The target is a PB1 domain-containing protein from Pentapetalae, a large group of flowering plants. Its binding site is an exposed beta strand, flanked by charged side chains and the end of a helix.

Target sequence: METVTPFASRKEMKTVTIKATYREDIIRFRVSLNCGIVELKEQVAKRLKLEIGTFDIKYLDDDHEWVLIACDADLQECIDVSRSSASNIIRVLVHEITSNLGSSRESSGE

Starting minibinder, 79 residues: SYARRLALMRYSFQVADAVLDELKKPDMTLRAKLEGEEIVITIERGSHVGVFDIPINEGLTAEKIRERVERNADRVLNQ

Predicted complex (target, then binder):
């Protein structure tokens, strides 16, 4: 569809779109294909006004389970899958981890 | 039904567009577009840009749209 013009693309990097759900909000932003987990967390923290270290980022896998993105390799796999699916979108959940009790009202079970 | 869902999407977008028109300012650009069953809103303030999604459902109201736009605009203003 698009015509490739490689000679003029020094600033044109391929990207994927992050759709990050946090509470009742869904925000969008783009990251480079070689984005690492530290950079992703920094982008999330900046955009949502959260502190680094107070949240986890999880990806919805093909078994419909939220899986922690713990390292660069996890994130690279998410990026690779999103590009092979042609959507170019990675859906993530930003979940606060300030409570270690696990008894916060998560029983709504959706 | 399909026709009812399409009507809901069309109506919800009209409501969103009206809300954005109320909230726009000389230094803040607000745009909405319909993507699937979501309204995607882009907020621009100077060089800062934020994009967020609002799912369409029966309970979506102008007040809920306004609240989300204002909350997300504040995030763009601060960074």

All structures and outcomes here are computed, and none comes from a binding measurement.

In the starting model, the binder's third strand pairs with the backbone of target I26 and R28. Acidic binder residues meet target K19 and R28, while arginines on the binder's second helix face target E24 and D25. Each variant is built on and compared with the baseline, meaning the best design so far.

## Variant 1: E38G, E67F, R75H

Binder E38 forms a salt bridge with target K19, and E67 sits near the like-charged target E24. Binder R75 pairs with target D25 and rests against target L48. Predicted binding is far weaker, with no reliable bound arrangement. Losing salt bridges probably outweighs any relief of repulsion at position 67.

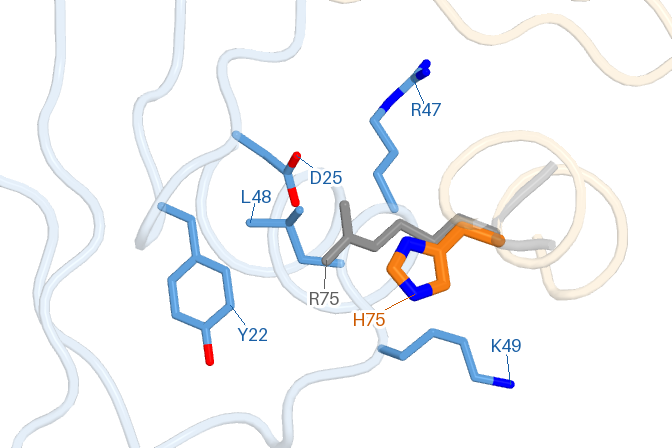
Binder R75H laid onto the baseline pose, with the old side chain gray, the new one orange, and target Y22, D25, R47, L48 and K49 blue. Dashes in these pictures mark polar contacts in a single prediction; some don't hold up in repeat predictions, and the text doesn't count them.

## Variant 2: F52N, N78Q

F52, in the binder's pairing strand, lies against target I27, while binder N78 touches target K49. This variant ranks far worse and cannot be placed with confidence. Trading an aromatic ring for a small polar amide likely leaves target I27 poorly covered, though N78Q may contribute.

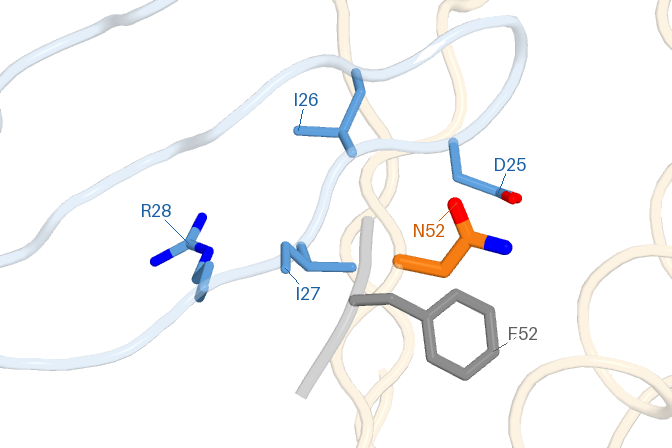
Binder F52N overlaid on the baseline pose, beside target D25, I26, I27 and R28.

## Variant 3: R71K, R75K

On the binder's second helix, R71 bridges to target E24 and D25, and R75 contacts target D25 and L48. Two lysines are expected to hurt badly, leaving the docking uncertain. Charge is preserved, so arginine's reach and broad hydrogen-bonding group may matter at one or both positions.

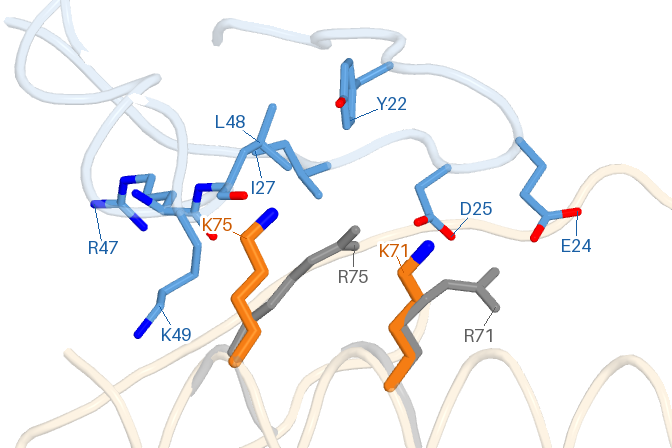
Binder R71K and R75K on the baseline pose, with target Y22, E24, D25, I27, R47, L48 and K49.

## Variant 4: F52L, D53E

Binder F52 covers target I27. Its neighbour D53 forms salt bridges with target K19 and R28 and a backbone hydrogen bond with target I26. Although both replacements are conservative, predicted binding is much weaker. No dependable complex emerges, which suggests that side-chain shape and length matter along this strand.

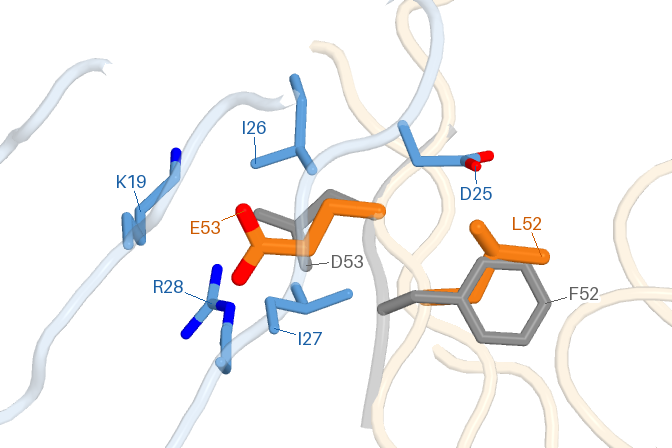
Binder F52L and D53E on the baseline pose, near target K19, D25, I26, I27 and R28.

## Variant 5: R71Q, N78A

Binder R71 pairs with target E24 and D25, and N78, further along the same helix, leans on target K49. The result ranks far worse, with its binding mode unresolved. Glutamine cannot make salt bridges and alanine offers little contact surface, so either loss could be responsible.

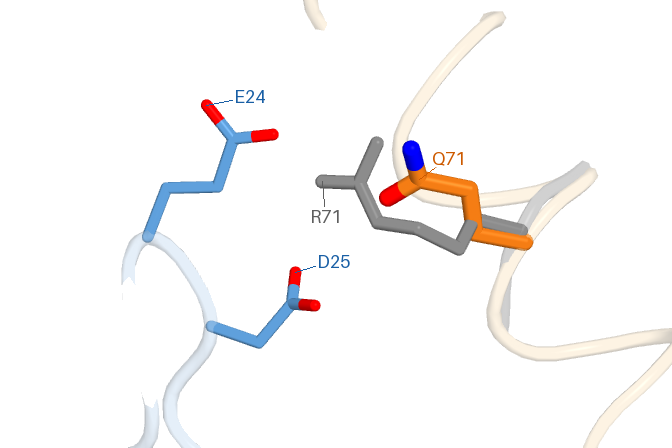
Binder R71Q superimposed on the baseline pose, facing target E24 and D25.

## Variant 6: E35R, F52N, D53G

In the binder's sheet, E35 pairs with target R28, F52 touches target I27, and D53 engages target K19, I26 and R28. Predicted binding is far weaker, and the model finds no convincing placement. Plausible causes include repulsion from target R28, lost hydrophobic contact and a strand loosened by glycine.

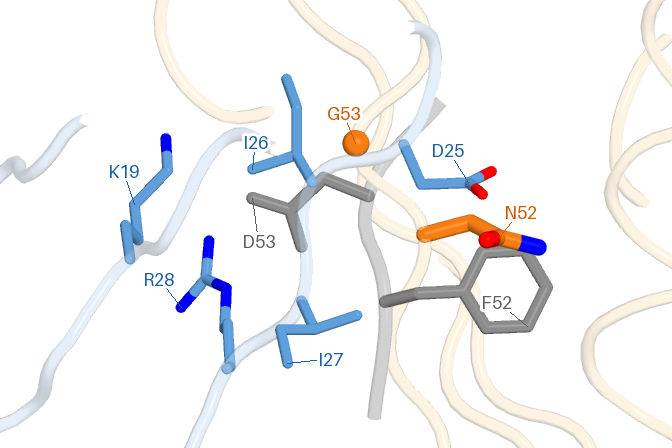
Binder F52N and D53G on the baseline pose, with target K19, D25, I26, I27 and R28.

## Variant 7: E38D, R75H

Binder E38 reaches target K19, while R75 meets target D25 and L48. Together these replacements are expected to hurt greatly, and no trustworthy interface remains to inspect. Aspartate may fall short of the lysine, and the mostly neutral histidine is probably a poor substitute for arginine.

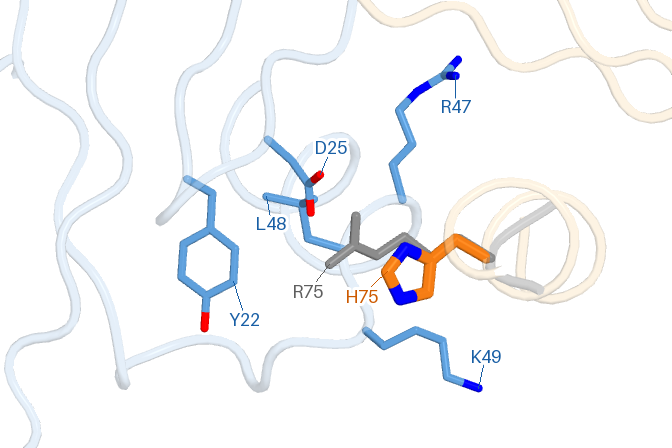
Binder R75H set into the baseline pose, among target Y22, D25, R47, L48 and K49.

## Variant 8: P55F, R71Y

P55, on the binder's third strand, contacts target I26, and binder R71 pairs with target E24 and D25. With aromatics at both positions, the design ranks far worse and its orientation is uncertain. Tyrosine removes a charge that likely suits the acidic patch, while phenylalanine might crowd the strand.

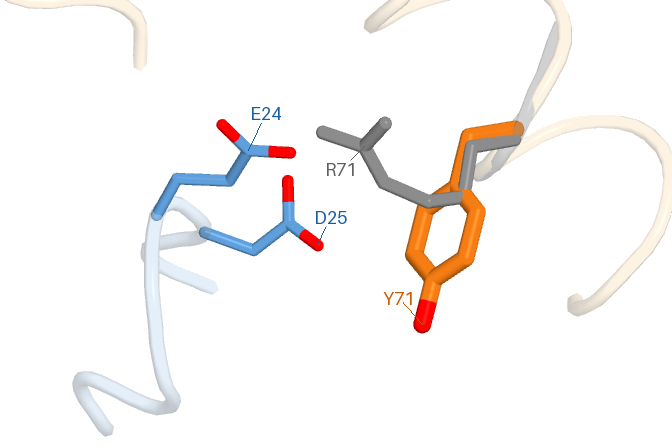
Binder R71Y overlaid on the baseline pose, next to target E24 and D25.

## Variant 9: E35D, E38L, V51I

Binder E35 and E38 form salt bridges with target R28 and K19, respectively. Binder V51 lies against target R28 and hydrogen-bonds to its backbone. Predicted binding is much weaker, without a well-defined complex. Shortening one acid and removing the other may undo the charge pairing, and the effect of the bulkier isoleucine cannot be separated out.

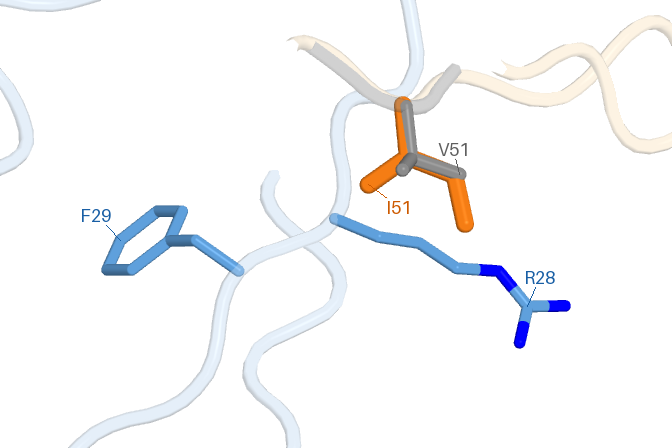
Binder V51I on the baseline pose, beside target R28 and F29.

## Variant 10: D53A, D74E

Binder D53 contacts target K19, I26 and R28, whereas D74, on the second helix, has no lasting target contact. The pair ranks far worse and yields no credible docking. Loss of the D53 carboxylate is the likelier cause, although it is not tested alone.

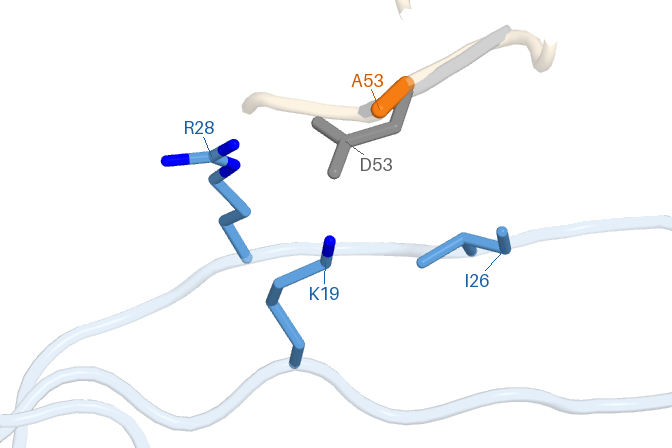
Binder D53A placed on the baseline pose, with target K19, I26 and R28.

## Variant 11: E38P, R68K

E38, on the binder's second strand, pairs with target K19, and binder R68 only grazes target E24 and D25. These replacements are expected to hurt severely, and the bound geometry is unclear. Proline removes both the charge and a backbone hydrogen-bond donor, so it may disturb the binder's own sheet too.

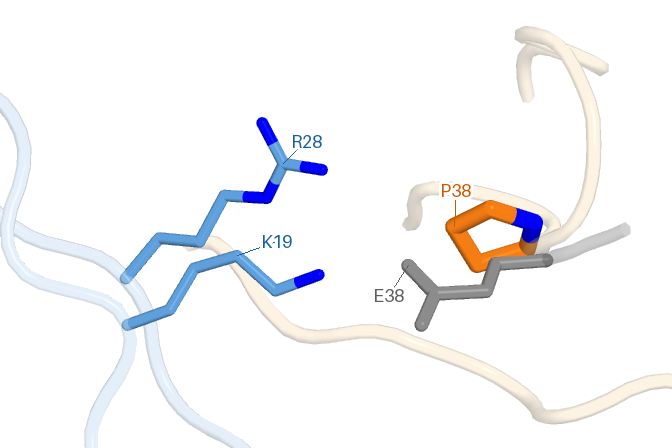
Binder E38P on the baseline pose, near target K19 and R28.

## Variant 12: V51T, R75K

Binder V51 sits against target R28, and binder R75 against target D25 and L48. Predicted binding is far weaker, with no settled position on the target. Threonine adds polarity at a packing site, and lysine may not reproduce arginine's geometry, a reading consistent with variant 3.

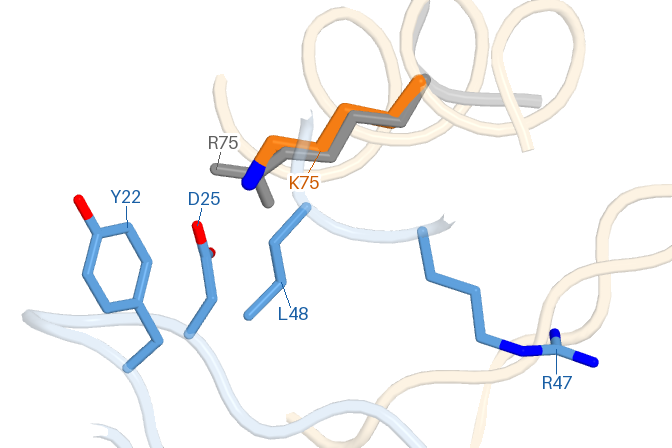
Binder R75K overlaid on the baseline pose, with target Y22, D25, R47 and L48.

## Variant 13: S47P, V49E, D74H

Binder S47 lies in a loop, V49 in the third strand and D74 in the second helix, and none contacts the target consistently. The variant ranks better and becomes the baseline.

The new residues make no steady target contact either, but binder N78 gains a backbone hydrogen bond to target K49. An indirect effect, such as a stiffer loop or a shifted helix, is possible, but no single replacement can take the credit.

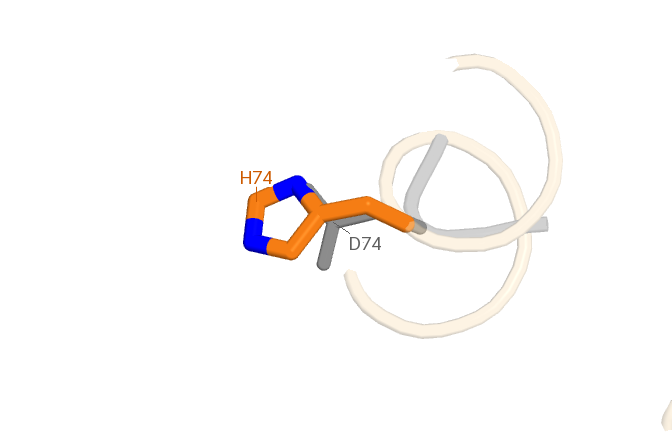
Binder D74H, with no target residue close enough to be drawn.

## Variant 14: F52L, D53E, R68L

Binder F52 touches target I27, D53 engages target K19, I26 and R28, and R68 brushes target E24 and D25. Predicted binding is far weaker than for the new baseline, and no reliable complex forms in the model. The echo of variant 4 points to the shared strand replacements, without distinguishing between them.

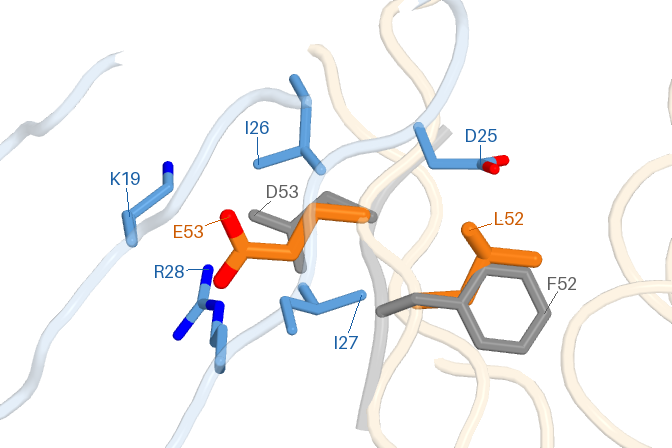
Binder F52L and D53E laid onto the baseline pose, beside target K19, D25, I26, I27 and R28.

## Variant 15: K33H, P55D

K33, on the binder's first strand, has no regular partner on the target, while binder P55 rests on target I26. The combination is expected to help, and both replacements are carried forward.

Binder H33 likewise has no steady contact, and D55 only skims target I26, so these contacts do not explain the gain. One possibility is that a more negative sheet better complements target K19 and R28.

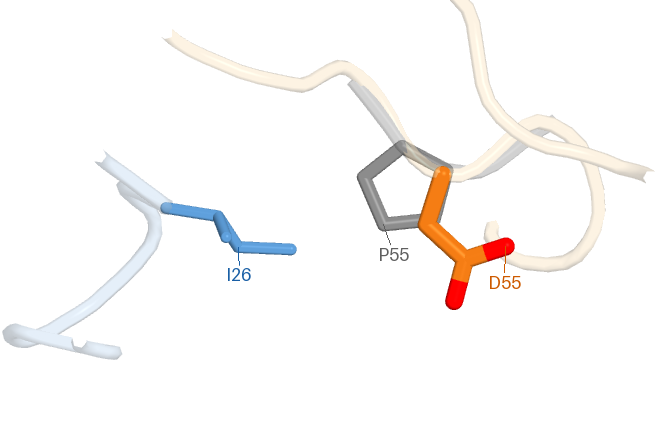
Binder P55D beside target I26.

## Variant 16: D17Q, H48N

Binder D17, in the first helix, and H48, in the third strand, both lack persistent target contacts. Predicted binding is stronger, making this the baseline. Neither new side chain engages the target consistently, so the contacts offer no explanation.

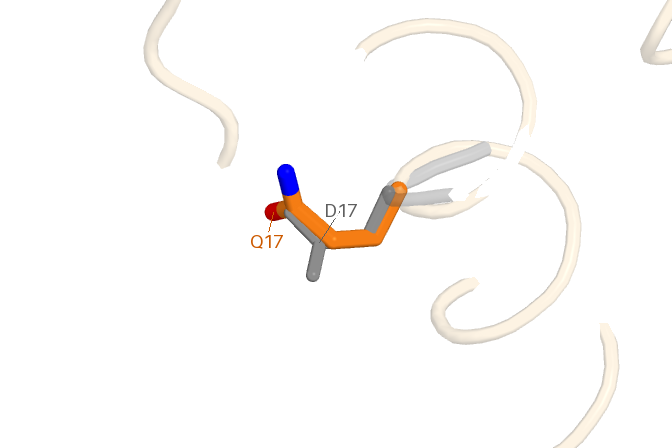
Binder D17Q, with no target residue near enough to show.

## Variant 17: V51A, D55P

Binder V51 meets target R28 through both packing and a backbone hydrogen bond, and binder D55 lightly touches target I26. With alanine at 51 and proline restored at 55, the design ranks worse, so the baseline stays.

Binder A51 keeps both kinds of contact, and P55 again rests against target I26. However, binder E38 loses a salt bridge it makes with target R28 in the baseline, and binder D53 stops packing against that arginine. A looser fit around target R28 may be the cost, and either replacement could cause it.

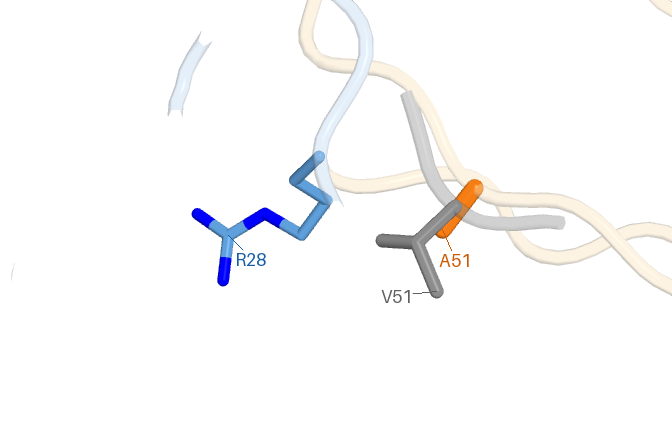
Binder V51A next to target R28.

## The best design and what the target wants

The best design is variant 16, which ranks far better than the start and has a confidently predicted interface. It carries D17Q, K33H, S47P, H48N, V49E, P55D and D74H.

Final sequence: SYARRLALMRYSFQVAQAVLDELKKPDMTLRAHLEGEEIVITIERGPNEGVFDIDINEGLTAEKIRERVERNAHRVLNQ

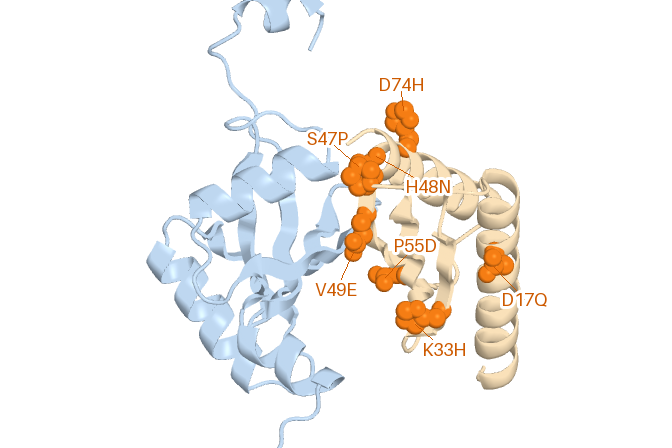
The whole final complex, with the target pale blue, the binder pale orange and side chains that differ from the start as orange spheres.

The predictions favor a binder strand that pairs with target R28 and I26 through the backbones of V51 and D53, with phenylalanine at 52 covering target I27. Around it, they favor acids facing target K19 and R28: glutamate at binder positions 35 and 38, and aspartate at 53. Binder V40 adds nonpolar contact with target R28.

On the binder's second helix, they favor arginine at 71 for target E24 and D25, and at 75 for target D25 and L48. Asparagines complete this side of the final model, with binder N72 hydrogen-bonding to target D25 and N78 to target K49.

The predictions argue against disturbing these salt bridges or the centre of the pairing strand, even with conservative replacements. Because every variant combines several changes, that warning applies more firmly to the group than to any one position. The predicted gains come from keeping this core intact and varying its surroundings, mostly at positions with no steady target contact.